Designing an antibody against a ribosome hibernation promoting factor

A surface that mixes oily side chains, charges and exposed backbone poses a chemical problem: a binder must cover the nonpolar parts without leaving polar groups buried and unpaired. The site here is such a patch of strands and loops, on the ribosome hibernation promoting factor from Verrucomicrobiota (possibly one domain of it).

Target sequence: MNGQINITGINLELTEALKNYVNEKAAKLFEHNDRIIRANFDLEYIPTKAPEQSFVAKSTIEIAGPNIVLSVTSADLYKSIDELMDKLIRQIRRAHRLEKEKRNHPQDIDIGDDIPKTK

Starting antibody Fv: VH: EVHLVESGGALVKPGGSLKLSCAASGFTFSRYQMSWVRQTPDKRLEWVATINHDGNRKYYPDSVKGQFTISRDNAKNTLYLQMSSLKSEDTAMYYCSILGNDDDGYWGQGTSVTVSS VL: DVLMTQTPLSLPVSLGDQASISCKSSQSLLGLNGNTYLEWYLQKPGQSPKLLVYKVSNRASGVPDRFSGSGSGTDFTLKISRVEAEDLGTYYCFQGLYIPLAFGGGTKLEIK

In silico complex, binder last:
């Protein structure tokens, strides 16, 4: 397998069930945008935080253009992953639409607040 | 007003067992992750256990893993530390604590454990 | 494991002096959500530790503004602008991000 989907964890064991869940959700991102090169996911449990702040799911989506970097924090790891994926799909679709609109009307578009610049 | 009150500390012989308790009040106990921290005679602080809000995740350093067991009873607002196979290096003041939760950092007064022949 | 190194181990001062305590971690305490999980505690003689500062620079409720925390990544500083008698005790830094959780070795602040 090439490195199209990478998963890492902090204070978490990456079980096969968890890896499969992330891989299945992430595969849908590639269906929505063929410019994605790699999807990196970092999952974190913070043992000292109250439940609603204890699970972080972060992504770095390497795409032709600026990378997309998002994170979600919640009381449940799977909830953080689900919300992250929903936000990623919206950002990936928004980035695709804005690239199309920039080619048509390049001076009229600025939405960079939700699409992080790479490096 | 937040109160954490530890009890159960004692003098025990090496190889002995002891169970510490921490009575909590003044906050919604079942929403907080709880920790035990010990202070050895040289005044060093050592984290020894953390348990999440509903008790289904427990964490220990390698130094006490398999020797200590943290647990909680949310119906009684009580945190526990079961210690077994005690050694002289386990001699310390044991604190019940909320660690690392921003402005909610609270500690009890501690309970003393001495392991000596 | 994250190693937390405090300096100095003992800090004698005169009342009214500025005091500065260093804490260094063996790896970054920056979490994935952008917060840095470094705290400072004060243990006064005969008492349990009490929170002074969380997330590097946020003073806990009731902590006087003469206390300030700063730093980033692996290097952190607690500063007391004008030491008062009630500030005596042992100061500990703490990292709350990586298991095993860890405290620094402590800095005893005492009057000359």
């Amino acid at each position: 397998m090439n490195g199209q989907i990478n998963i890492t964890g902090i204070n978490l064991e990456l079980t096969e069930a968890l890896k499969n869940y992330v891989n299945e959700k992430a595969a849908k991102l590639f269906e929505h945008n063929d410019r994605i090169i790699r999807a990196n996911f970092d999952l974190e449990y913070i043992p000292t935080k109250a439940p609603e702040q204890s699970f972080v799911a972060k992504s770095t989506i390497e795409i032709a253009g600026p990378n997309i970097v998002l994170s979600v924090t919640s009381a449940d790891l799977y909830k953080s992953i689900d919300e992250l994926m929903d936000k990623l799909i919206r950002q990936i679709r928004r980035a695709h639409r804005l690239e199309k609109e920039k080619r048509n009307h390049p001076q009229d578009i600025d939405i960079g607040d939700d699409i992080p610049k790479t490096k | 007003e937040v109160h954490l009150v530890e009890s159960g500390g004692a003098l025990v012989k090496p190889g002995g067992s002891l169970k510490l308790s921490c009575a909590a009040s003044g906050f919604t106990f079942s929403r907080y992750q709880m920790s035990w921290v010990r202070q050895t005679p040289d005044k060093r602080l050592e984290w020894v256990a953390t348990i999440n809000h509903d008790g289904n995740r427990k964490y220990y350093p390698d130094s006490v893993k398999g020797q200590f067991t943290i647990s909680r009873d949310n119906a009684k607002n009580t945190l526990y530390l079961q210690m077994s196979s005690l050694k002289s290096e386990d001699t310390a003041m044991y604190y019940c604590s909320i660690l690392g939760n921003d402005d909610d950092g609270y500690w009890g007064q501690g309970t003393s454990v001495t392991v000596s022949s | 494991d994250v190693l937390m190194t405090q300096t100095p181990l003992s800090l004698p001062v005169s009342l009214g002096d500025q005091a500065s305590i260093s804490c260094k971690s063996s790896q970054s305490l920056l979490g994935l959500n952008g917060n840095t999980y470094l705290e400072w505690y004060l243990q006064k003689p005969g008492q349990s530790p009490k929170l002074l500062v969380y997330k590097v620079s946020n003073r806990a409720s009731g902590v006087p503004d003469r206390f300030s925390g700063s730093g980033s990544g692996t290097d952190f500083t607690l500063k007391i602008s004008r030491v008062e008698a009630e500030d005596l005790g042992t100061y500990y830094c703490f990292q709350g991000l990586y298991i095993p959780l860890a405290f620094g070795g402590g800095t005893k602040l005492e009057i000359k």

Numbering runs sequentially along each chain. Binder residues are marked heavy or light, and all others belong to the target. Every structure and outcome comes from comparing computed models, not from measurement. Each trial is judged against the reference, the best design so far, which is initially the starting antibody.

Problem. What follows from pairing heavy R57Y in CDR-H2 with light L97W in CDR-L3?

Solution. Predicted binding is far weaker, and the reference stands. Heavy Arg57 lies against Tyr45 and Phe55 in the reference, while the backbone of light Leu97 hydrogen-bonds to Asn11. The variant cannot be placed reliably on the target. The aromatic rings may be hard to accommodate, but neither can be blamed individually.

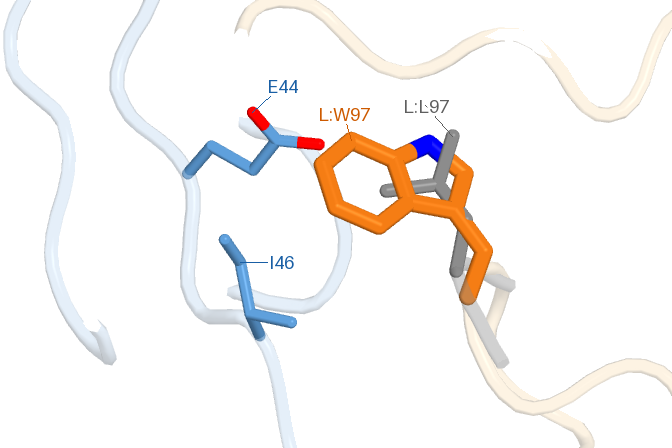
Light L97W near Glu44 and Ile46, with the old side chain gray, the new one orange and target residues blue. These views use one predicted model apiece and draw its polar contacts as dashes; a bond that most other predictions lack is treated as absent in the text.

Problem. How does heavy Q33L/light N33F, in CDR-H1 and CDR-L1, fare?

Solution. It is a much poorer predicted binder and is dropped. Heavy Gln33 hydrogen-bonds to Tyr45 and the backbone of Pro47 and Lys49, while light Asn33 grazes Ile46, Val56 and Thr73. No dependable complex emerges for the variant. Leucine cannot make glutamine's side-chain hydrogen bonds, a plausible cost, though phenylalanine's bulk may also matter.

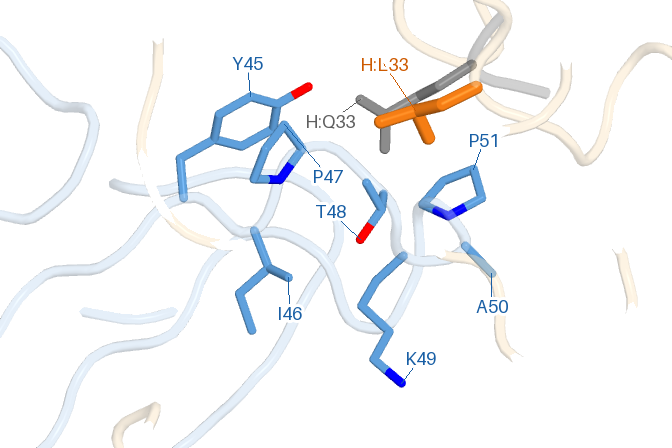
Heavy Q33L beside the target stretch from Tyr45 to Pro51.

Problem. Does heavy G105A in CDR-H3 make a difference?

Solution. The replacement is predicted to be neutral, so the reference stays. Neither glycine nor alanine keeps a steady hold on the target here. Light Phe94 newly meets Thr48, without evident benefit.

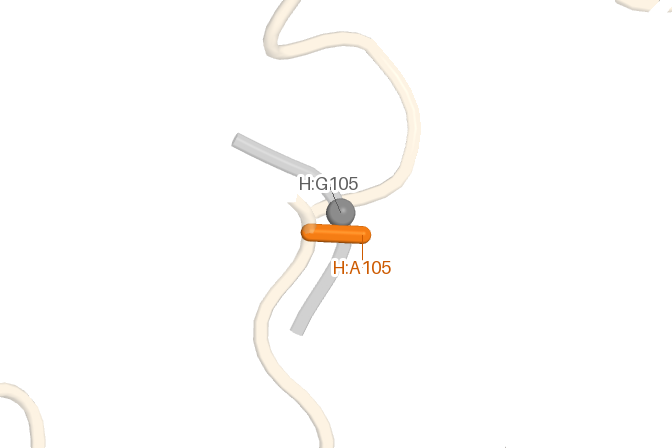
Heavy G105A, with no target residue near enough to be drawn.

Problem. What does light L32G in CDR-L1 do?

Solution. It gives a better predicted binder, which becomes the reference. Light Leu32 rests against Asp42, Glu44, Val56 and Lys58, and glycine retains only the backbone hydrogen bond to Glu44. Removing an oily group from mostly charged neighbours may leave them better hydrated or let the loop settle.

Contacts also shift around Lys49. Heavy Tyr32 and Ile98 now touch it, heavy Asp102 trades its salt bridge for a backbone hydrogen bond, and the like-charged light Lys55 is no longer close. Light Gly96 loses its bond to Thr48.

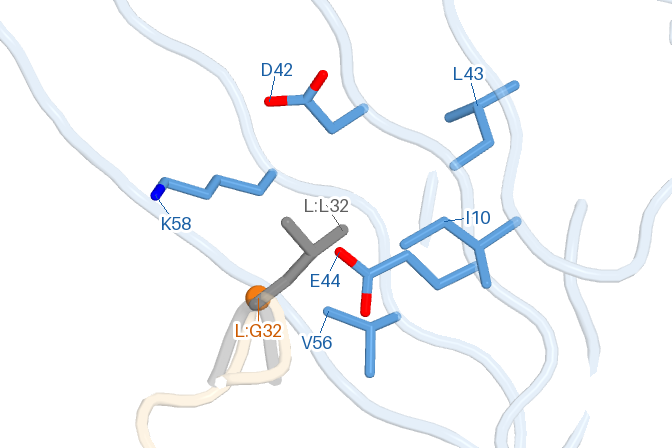
Light L32G among Asp42, Glu44, Val56 and Lys58.

Problem. What is the effect of light Y98E in CDR-L3?

Solution. Predicted binding is much weaker, and light Tyr98 stays. Its ring covers Ile10, whereas the glutamate variant has no trustworthy bound arrangement. A carboxylate is probably a poor substitute for an aromatic face against this hydrocarbon side chain.

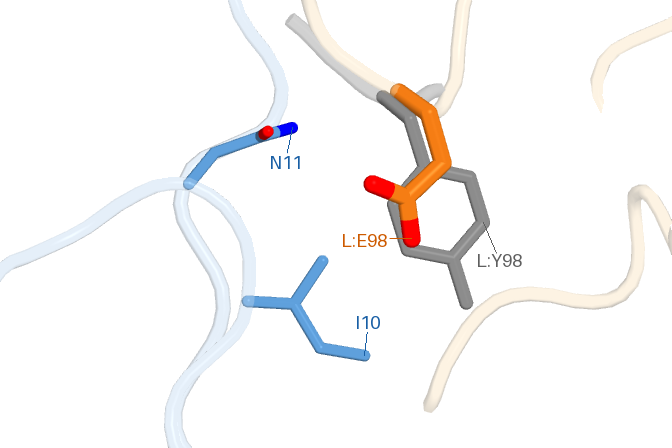
Light Y98E next to Ile10 and Asn11.

Problem. How does heavy Q33H/light G31A, in CDR-H1 and CDR-L1, compare?

Solution. The pair is predicted to be beneficial and is carried forward. In the reference, heavy Gln33 hydrogen-bonds to Tyr45 and touches Pro47. Histidine instead bonds to the backbone of Pro47 and Lys49 and lies against Pro47 and Thr48. Light Ala31 brushes Glu44, as glycine does, and also Ile46.

Heavy Arg57 gains contact with Tyr45, and the heavy Gly100 backbone bonds to Thr48 and Lys49, while heavy Tyr32, Ile98 and Asp102 lose their recent contacts with Lys49. A flat, polar ring plausibly suits this loop, but the credit cannot be divided between the replacements.

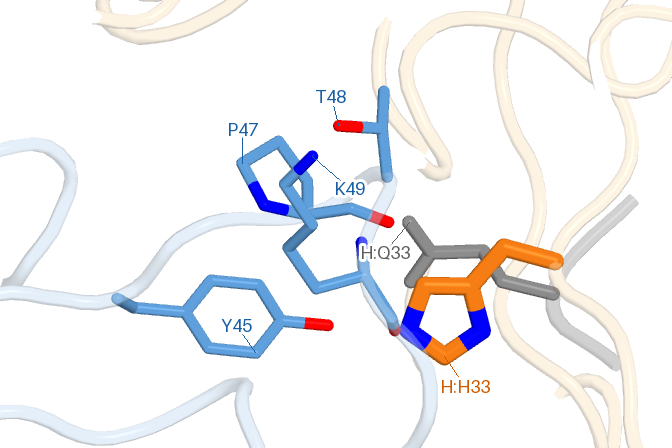
Heavy Q33H beside Tyr45, Pro47, Thr48 and Lys49.

Problem. What comes of heavy H33D/light G32R, in those same loops?

Solution. This is a far poorer predicted binder, leaving the reference unchanged. Heavy His33 engages the Pro47 to Lys49 loop, and the light Gly32 backbone bonds to Glu44 and Ser71. The variant's placement is uncertain. Aspartate may repel backbone carbonyls, or arginine may restore unwelcome bulk, and the trial cannot separate these possibilities.

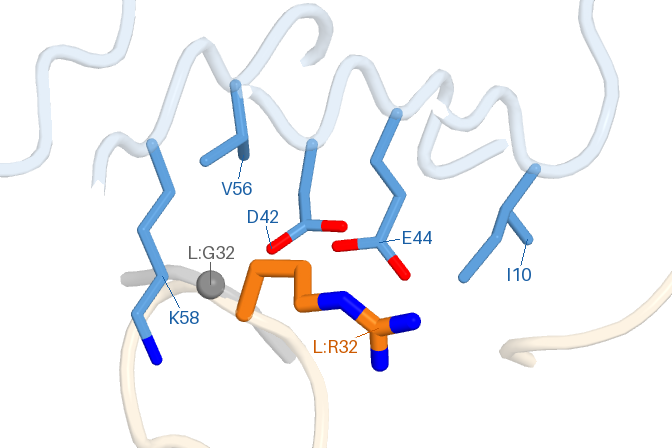
Light G32R near Asp42, Glu44, Val56 and Lys58.

Problem. How does the design respond to light N33D in CDR-L1?

Solution. Predicted binding is stronger, making this the new reference. Aspartate keeps asparagine's contact with Val56 and adds a salt bridge to Lys49. Supplying a complementary charge with almost no change of shape probably explains the gain. It comes even though heavy Gly100 loses its bonds to Thr48 and Lys49, and a salt bridge from heavy Asp102 to Lys49, seen again in the preceding reference, disappears.

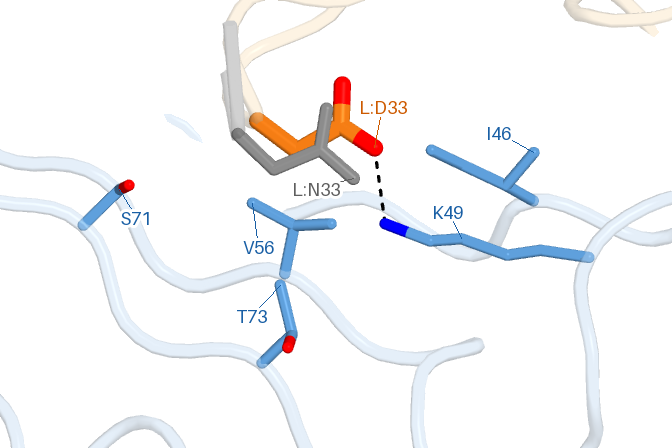
Light N33D with Ile46, Lys49, Val56, Ser71 and Thr73.

Problem. What happens with light I99L in CDR-L3?

Solution. Predicted binding is about the same, and isoleucine is retained. Both residues nestle against Asn11 and Pro47 and hydrogen-bond to Asn11 through the backbone, so branching seems to matter little here.

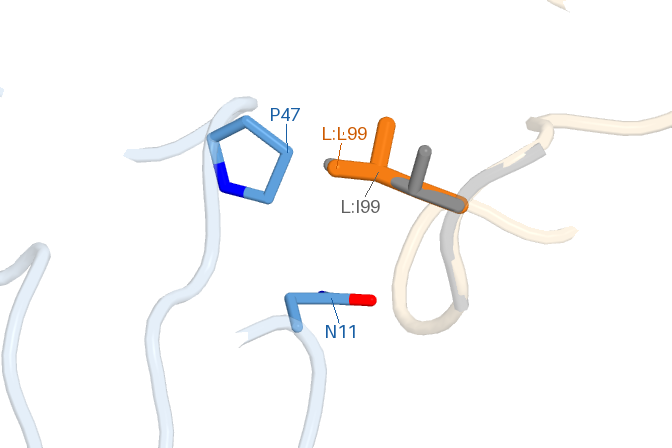
Light I99L against Asn11 and Pro47.

Problem. What does heavy R31S/light G96L, in CDR-H1 and CDR-L3, bring?

Solution. The combination is predicted to be strongly deleterious and is set aside. Heavy residue 31 only skims Pro51, whether arginine or serine. Light Leu96 presses against Thr48 but lacks the backbone hydrogen bond that glycine makes to it in this reference. That loss is the more visible suspect, although this trial does not isolate it.

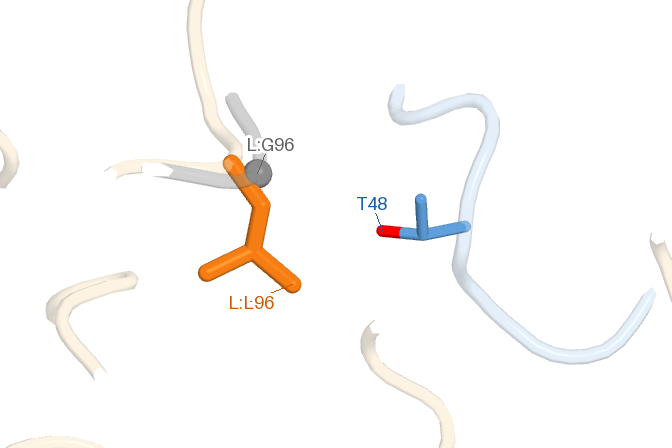
Light G96L beside Thr48.

Problem. How does light A31L in CDR-L1 turn out?

Solution. Predicted binding is far weaker, so alanine stays. Light Ala31 makes glancing contact with Glu44 and Ile46, while the leucine variant finds no convincing position on the target. Since glycine and alanine both fit, there is probably room only for something small.

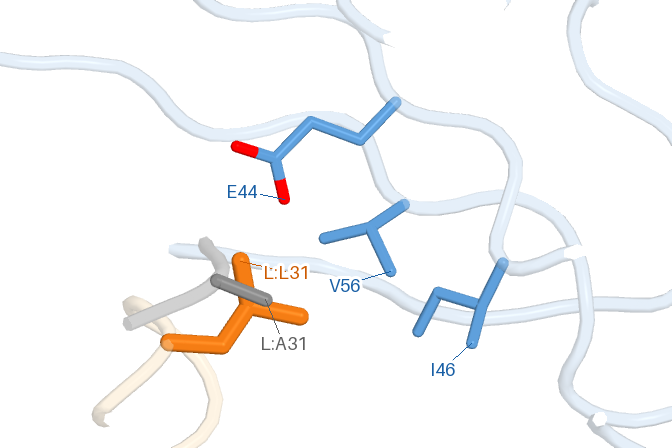
Light A31L near Glu44, Ile46 and Val56.

Problem. What is the result of light L97I in CDR-L3?

Solution. The variant is a poorer predicted binder and is not kept. The backbone bond to Asn11 survives, but leucine's contact with Ile46 is lost. Isoleucine branches closer to the backbone and apparently cannot reach the same surface.

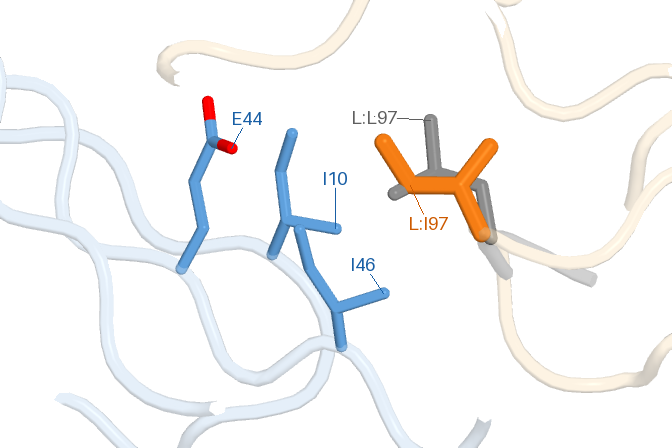
Light L97I with Ile10, Glu44 and Ile46.

Problem. How does light Y37F/L97G, in CDR-L1 and CDR-L3, perform?

Solution. Predicted binding is much weaker, and the reference holds. Light Phe37 keeps tyrosine's contact with Ile46 and adds Lys49, and light Asp33 now touches Ile46. Light Gly97 still bonds to Asn11 but gives up Ile46, as isoleucine does. That echo suggests the missing leucine matters, though losing the tyrosine hydroxyl may contribute.

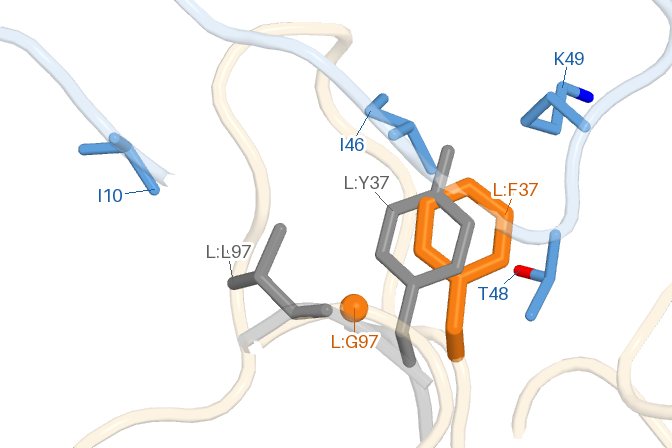
Light Y37F/L97G with Ile10, Ile46, Thr48 and Lys49.

Problem. What does light G96D in CDR-L3 do?

Solution. It is predicted to be deleterious, and glycine remains. Aspartate hydrogen-bonds to Thr48 through its side chain, in place of glycine's backbone bond. Leucine also forfeits that backbone bond, so a side chain here may obstruct close approach.

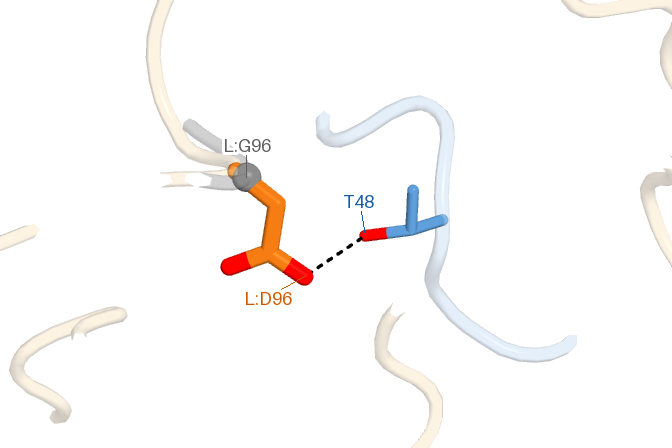
Light G96D next to Thr48.

The best design overall carries heavy Q33H and light G31A/L32G/N33D. It is a far better predicted binder than the start, with a confidently modelled interface.

Final sequence: VH: EVHLVESGGALVKPGGSLKLSCAASGFTFSRYHMSWVRQTPDKRLEWVATINHDGNRKYYPDSVKGQFTISRDNAKNTLYLQMSSLKSEDTAMYYCSILGNDDDGYWGQGTSVTVSS VL: DVLMTQTPLSLPVSLGDQASISCKSSQSLLAGDGNTYLEWYLQKPGQSPKLLVYKVSNRASGVPDRFSGSGSGTDFTLKISRVEAEDLGTYYCFQGLYIPLAFGGGTKLEIK

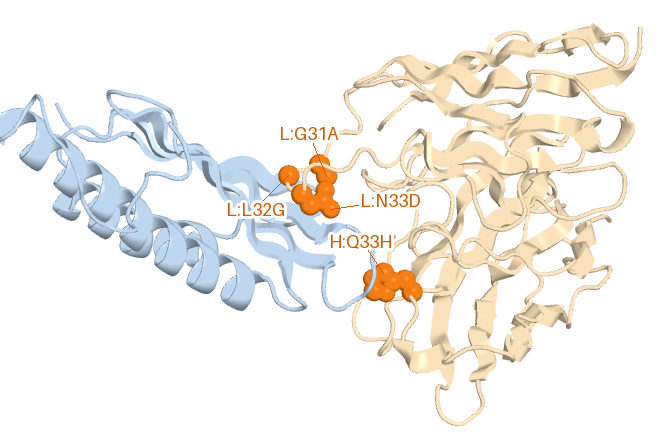
The final complex, with the target pale blue, the binder pale orange and side chains that differ from the start as orange spheres.

For this target, the predictions favor an aromatic ring at light 98 over Ile10, leucine at light 97 against Ile46 alongside light Tyr37, and aspartate at light 33 opposite Lys49. Light 99 accepts isoleucine or leucine beside Pro47. Small residues suit light 31, and glycine suits light 32 and 96, whose backbones bond to Glu44 and Thr48, while the backbones of light 97 and 99 hold Asn11.

On the heavy chain, His33 fits against Pro47 and Thr48, although its benefit is seen only together with light Ala31. Heavy His53, Arg57 and Tyr59 cover Pro51, Phe55 and Tyr45 respectively, and heavy Asn101 bonds to the backbone of Thr48 and Ala50. The predictions argue against bulk at light 31, 32 or 96, an acid at light 98, and any replacement at light 97 that gives up Ile46.